User: The target is a phospholipase/carboxylesterase/thioesterase domain-containing protein from a Planctomycetota bacterium, or possibly one domain of it: MLIYEVVPPKRRPRHETAFHCLVLHGLGDSMAGWMPAAPLFDLPELGWVFANAPDEYYGGYSWFELGERMYPDAAGVHRSRAELEETIDHLLGELAIPSERLFVLGFSQGCLMALELALRGPRVFAGVVAISGWVHGIEDYPAQFGAAAPEQHVLMTHGLLDPMLPIDVVRPQAAALKQLGLDLEWREYRKDHGLDPAMEVGDVRRWLNQRMAGALPKPDPLAT

The starting binder is a nanobody: QVQLVESGGRLVQTGGSLRLSCAASGDTVNTYMLGWFRQAPGKEREFVAAITPDGKNKYYADSVAGRFTISRDNAKNTVALQMNSLKPEDTAIYYCAAFGAGGPFGSPDYWGQGTQVTVSS

Folding the sequences together gives this model.
Amino acid sequence: MLIYEVVPPKRRPRHETAFHCLVLHGLGDSMAGWMPAAPLFDLPELGWVFANAPDEYYGGYSWFELGERMYPDAAGVHRSRAELEETIDHLLGELAIPSERLFVLGFSQGCLMALELALRGPRVFAGVVAISGWVHGIEDYPAQFGAAAPEQHVLMTHGLLDPMLPIDVVRPQAAALKQLGLDLEWREYRKDHGLDPAMEVGDVRRWLNQRMAGALPKPDPLAT
Amino acid sequence: QVQLVESGGRLVQTGGSLRLSCAASGDTVNTYMLGWFRQAPGKEREFVAAITPDGKNKYYADSVAGRFTISRDNAKNTVALQMNSLKPEDTAIYYCAAFGAGGPFGSPDYWGQGTQVTVSS
């Protein structure tokens, strides 16, 4: 089970139970590195969960090893998904929420892991935000889709200027997933690899709000 | 803060070799992942190679893998790029870069001024 930190919502949520967002950091980063980013989204009714990846990496943490050509170690990806599944079981029990009240937001390596959870795992999340990453084993789909994959809602974002993960490699992967029937929205920004604090953060905030609003029962206007 | 100064860029013929060097200085520079990026005229800057603080892990773009080798010398605070089997497509300004705590796959925190490499037919 992974180490994580829960940050409760800043304001009483409108919902019977609060939504939470599990954040998966990039290579060499940590839960502590991402905790300051949460206020940028300006979602005071949303709880946040920050996890450290399982392996130490130069003062931070790593989800999986990369070869010299930056290909993921498949065994490492599989192990980290298993650790995340176990951690999510514990987390949902601690928060007393169903997985449909948990968002997953992943950046870089964490983006790949968020997609692994969404596409191969058994849980339907509130939504999945996949930032500046890529898809592991795109050729495995649709055969390797987990039972929850058709029910997922994914926002996948990328930088036009990303020198680490060129958009012309990642964009076809997103397109392939859409063609296989996934509810996947693809957005491009004039940015490099990092999180854009203006346009991208604003779009993610709006998307998360829309997901939360759509999950609530509509009020009956005739109720008294 | 970190300062980076590249050297060694010049004109070479196709099939030739060239070694670039980058002098790195500043607080805690040995804790940074160091790397090389390049930008050809009219194109976006692209990743070339990176090396971890202890030198144990090296990463290369597909376009240069097998031809380029990154190395670092922490006693001298230098990072080098050995470029073999050069092609006209390798013509670019080459930038040394340093990555902070966000790891090698965040945006680099520091950049050098660049050194021009020109590969003639």

Where do they meet?

Model: Mostly on the target's loops. With each chain numbered sequentially, not by an antibody scheme, the binder's CDR2 lies against target Y57, Y58, L66 and M70. Its CDR3 reaches the hydrophobic target residues L27 and M164 and the acidic D192. The framework also takes part, covering target L161, P163, M164 and the stretch from E68 to Y71. All structures and changes in binding here are predictions, not measurements.

User: What does G100R do in the first round?

Model: It ranks lower than the starting design, which remains the incumbent. G100, in CDR3, has no stable contact with the target, and arginine only grazes target G28. The long, charged side chain may be costly to accommodate when it finds no partner.

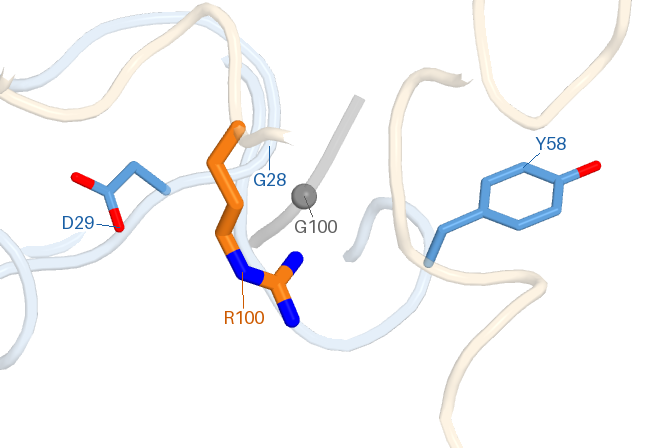
G100R near target G28, D29 and Y58, with the old residue in gray, the new side chain in orange and target residues in blue. The close-ups each come from a single predicted structure, whose polar contacts are dashed; the text goes by what most predictions agree on, which may be fewer bonds.

User: And T52P, in CDR2?

Model: The mutation is predicted to be neutral, so T52 stays. Threonine rests against target Y58 and hydrogen-bonds to it. Proline keeps the packing but has no hydroxyl for the bond, which suggests that the bond adds little or that proline's fit makes up for it.

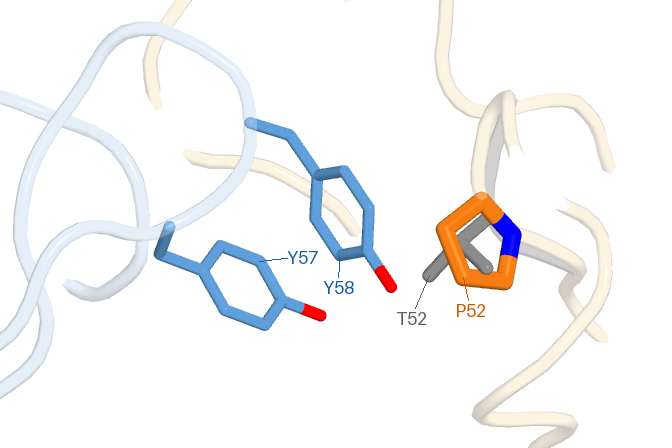
T52P beside target Y57 and Y58.

User: What happens with P104Y/S107R?

Model: This CDR3 pair is predicted to stabilize the complex, and the variant becomes the incumbent. Where S107 makes a hydrogen bond to target D192, arginine lies against the aspartate and forms a salt bridge. P104 touches target L27 and Y57, while its tyrosine replacement has no consistent contact in this model. The charge pairing is a plausible source of the gain, but this round cannot separate the two mutations.

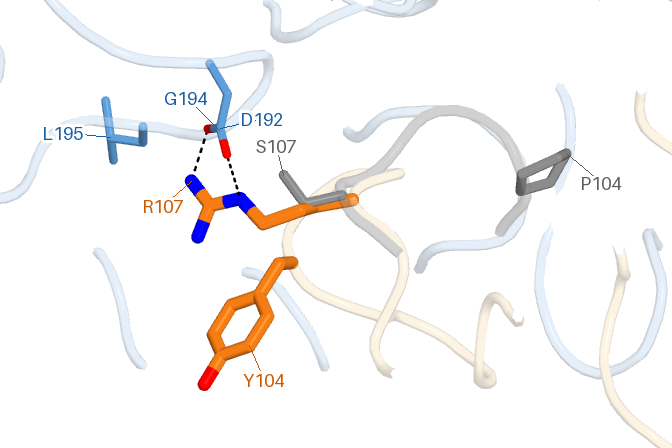
P104Y/S107R with target D192, G194 and L195, the old binder overlaid on the new pose.

User: How does N57K fare on that background?

Model: The modelled interaction gets stronger, and K57 is carried forward. This CDR2 position gives up asparagine's hydrogen bond to target Y58 for a salt bridge with target E65. Lysine's length and positive charge probably let it use an acidic partner that asparagine leaves unengaged.

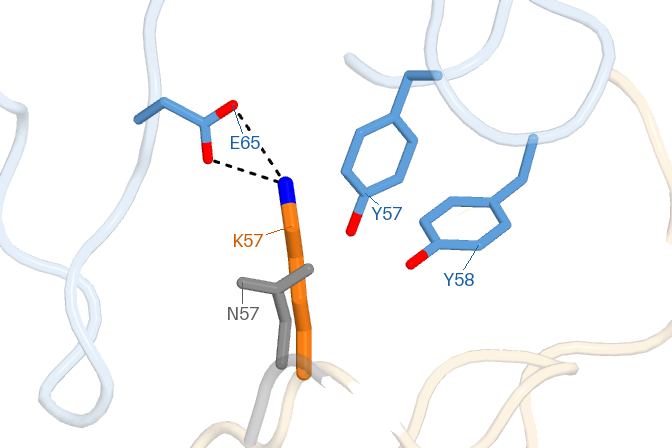
N57K among target Y57, Y58 and E65.

User: What about Y104L?

Model: Leucine is inferior by the score, so Y104 is retained. In the current incumbent's model, that tyrosine has settled against target Y57 and Y58. Leucine loses those contacts and only brushes target D29, although binder R107 picks up a contact with target G194. An aromatic ring seems to suit the target's tyrosines better than a branched aliphatic side chain does.

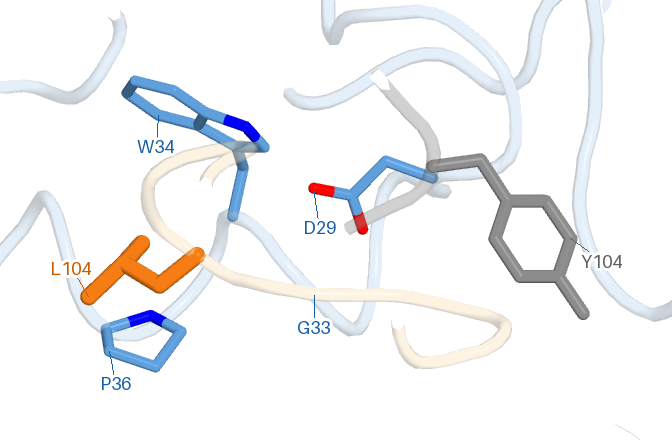
Y104L with target D29, G33, W34 and P36, the old binder superimposed on the new pose.

User: And next door, F105L?

Model: It ranks higher and joins the incumbent. F105 contacts target L27, M70 and M164 and has a backbone hydrogen bond to target H193. Leucine keeps only L27 and M164, while binder F99, also in CDR3, now meets M164 too. The contacts lost at 105 do not explain an improvement, but a smaller hydrophobic residue may let the loop fit more comfortably around the methionine.

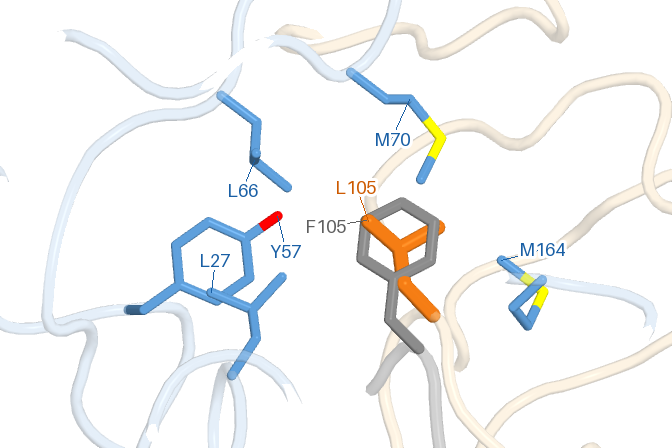
F105L amid target L27, Y57, L66, M70 and M164.

User: What comes of Y59L/R107I?

Model: The pair is predicted to destabilize the complex severely and is dropped. In the incumbent, Y59 of CDR2 hydrogen-bonds to target Y57 and lies against target L66 and M70, while R107 pairs with target D192. The variant cannot be placed reliably on the target, so its contacts are unknown. Neither aliphatic replacement can supply the original polar interaction, but how the loss divides between them is unclear.

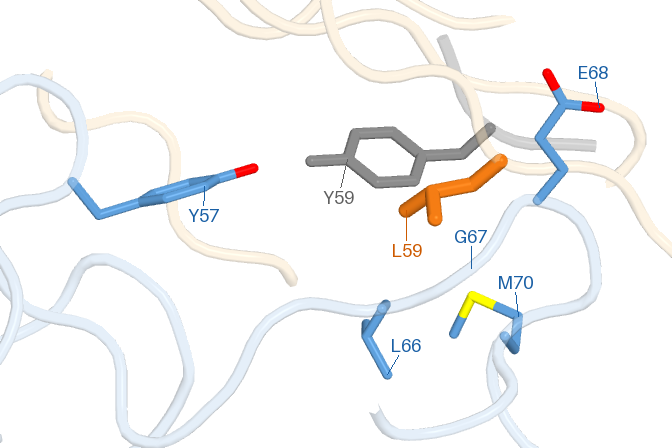
Y59L with target Y57, L66, G67, E68 and M70.

User: How about R107W alone?

Model: It ranks far lower, and arginine stays. Tryptophan still sits against target D192 and also reaches target G194, but the salt bridge is gone. As a single mutation, this is more direct evidence that the position favors a positive charge and that bulk is a poor substitute.

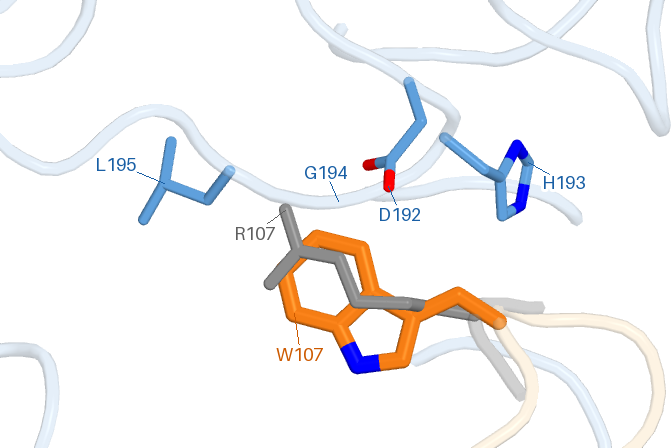
R107W next to target D192, H193, G194 and L195.

User: What does G106N/R107N give?

Model: The modelled interaction gets weaker, leaving the incumbent unchanged. In CDR3, G106 only skims target M164 and H193, and asparagine there adds just a glancing contact with the target's F107. Binder N107 touches target D192 and H193, hydrogen-bonding to the former and to the backbone of the latter. These bonds may not repay the lost salt bridge, though removing a flexible glycine could also contribute.

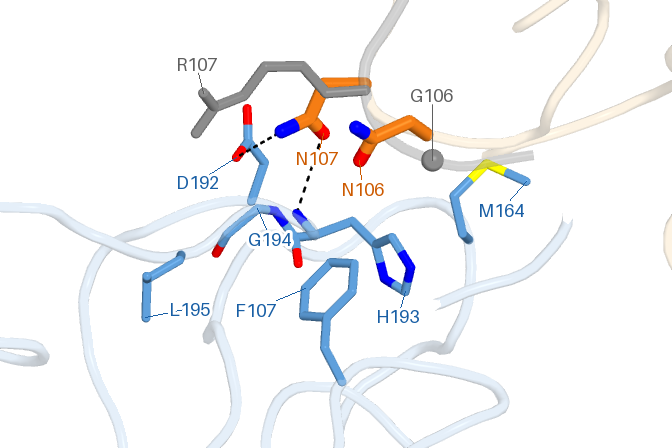
G106N/R107N with target F107, M164 and D192 through L195.

User: And L105G?

Model: Glycine is predicted to be deleterious, so L105 remains. Leucine's packing with target L27 and M164 gives way to faint contacts with target F107 and H193. Binder Y104 also shifts, leaving target Y57 and Y58 for W34 and A37. This suggests that a hydrophobic side chain at 105 helps hold the neighboring part of CDR3 in position.

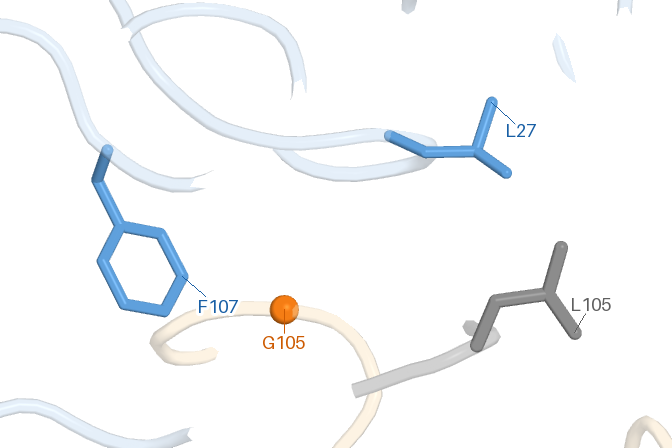
L105G with target L27 and F107, the old binder laid over the new pose.

User: Back in CDR2, what does K56V do?

Model: It ranks about level with the incumbent, which keeps K56. Lysine and valine both make only marginal contact with target Y58, so the position probably lies too far toward the edge for this change of charge and shape to matter.

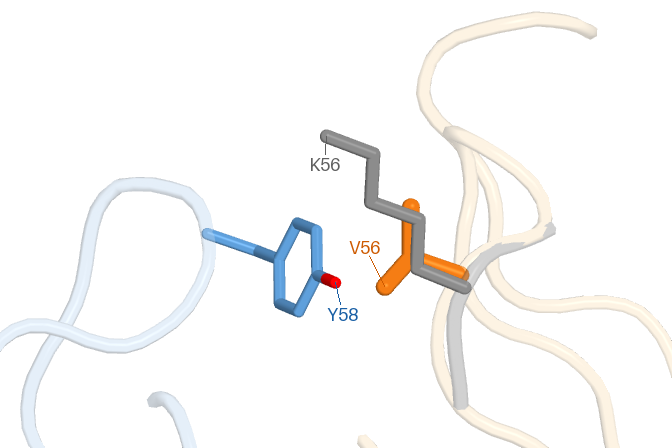
K56V near target Y58.

User: How does D54T/Y59K turn out?

Model: It is far inferior by the score and is not kept. The incumbent's D54 rests on target Y58 and hydrogen-bonds to it, while its Y59 spans target Y57, L66 and M70. No dependable binding arrangement emerges for the variant. Lysine may be a poor match for the nonpolar surface under the ring, and threonine may fail to reproduce aspartate's bond, but neither CDR2 mutation is tested alone.

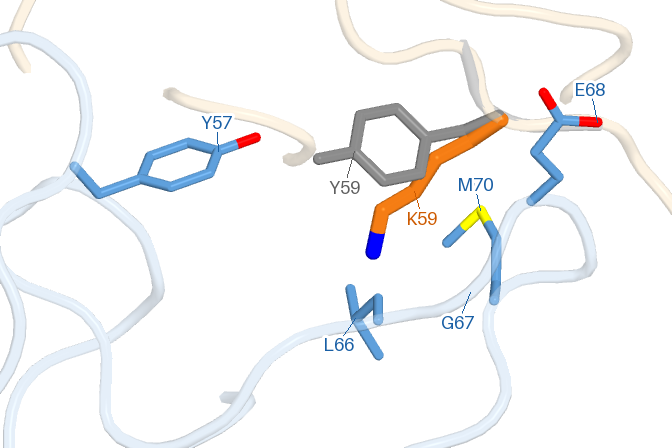
Y59K with target Y57, L66, G67, E68 and M70, the variant overlaid on the earlier design's pose.

User: What about P53K?

Model: The modelled interaction gets much weaker, so proline stays. Both residues lie against target Y58, and binder Y104 even gains a contact with target L27, so the contacts do not account for the drop. One possibility is that proline's constrained backbone maintains the shape of CDR2.

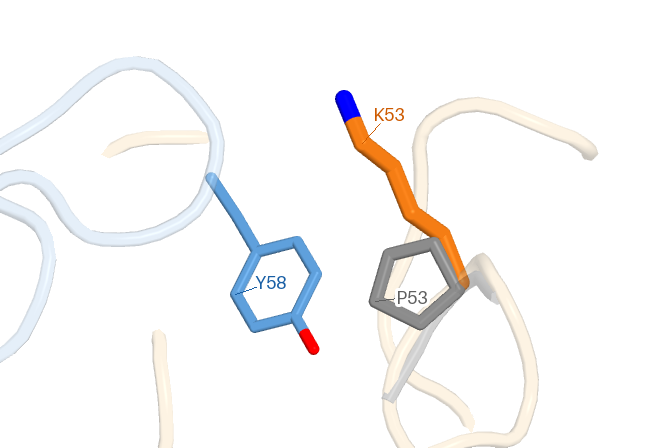
P53K beside target Y58.

User: And Y59L/G102D?

Model: This pair is predicted to be strongly deleterious, and the incumbent stands. Y59L removes the ring and hydroxyl that engage target Y57, L66 and M70. G102, in CDR3, lightly touches target L27, G28 and D29, so an aspartate there could crowd the loop or repel D29. The variant's placement is too uncertain to confirm either explanation.

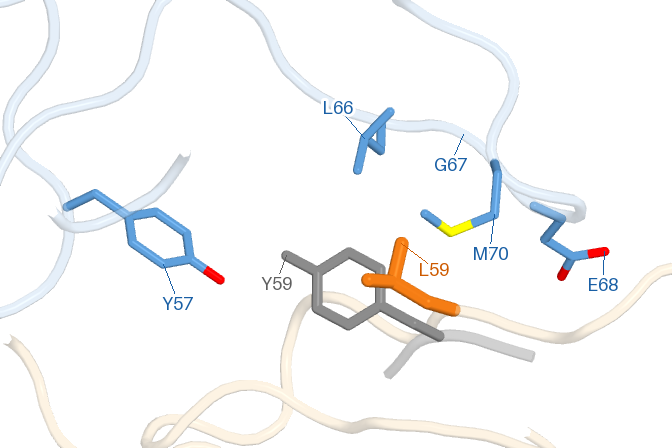
Y59L shown against target Y57, L66, G67, E68 and M70.

User: Which design is best overall?

Model: The one carrying N57K/P104Y/F105L/S107R, which ranks far higher than the start and has a confidently predicted interface: QVQLVESGGRLVQTGGSLRLSCAASGDTVNTYMLGWFRQAPGKEREFVAAITPDGKKKYYADSVAGRFTISRDNAKNTVALQMNSLKPEDTAIYYCAAFGAGGYLGRPDYWGQGTQVTVSS

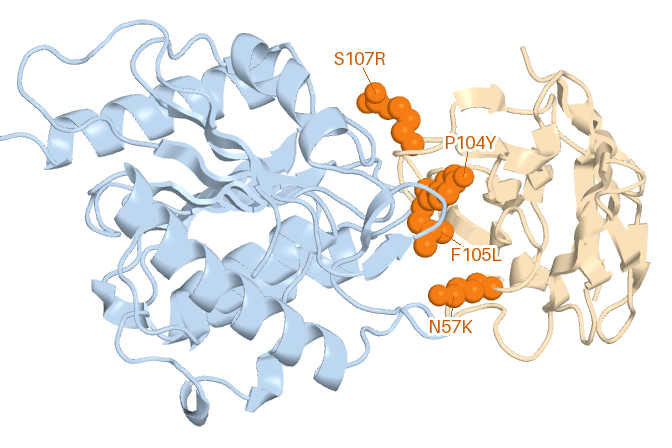
The whole final complex, with the target in pale blue, the binder in pale orange and the side chains that differ from the start as orange spheres.

User: So what does this target want from a binder?

Model: The predictions favor positive side chains opposite its acidic residues: binder K57 at target E65, and binder R107 at target D192. They also favor an aromatic residue at binder 104, against target Y57 and Y58. At binder 105, facing target L27 and M164, a medium-sized hydrophobic side chain does best, with leucine ranking above both phenylalanine and glycine.

In CDR2, they favor keeping P53 and probably Y59. Every variant lacking that tyrosine ranks far lower, although each carries a second mutation. Binder T52 and D54 hydrogen-bond to target Y58, yet T52P is tolerated, as is the peripheral K56V.

The framework completes the modelled interface, though no round tests it. Binder F37 and F47 cover the patch around target P163 and M164, binder Y60 pairs its backbone with that of target E68, and binder D62 forms a salt bridge with target R69.

The predictions argue against giving up the charge at binder 107, stripping the side chain from 105, exchanging the ring at 104 for leucine, or adding long basic residues where they form no salt bridge, as at 53 and 100.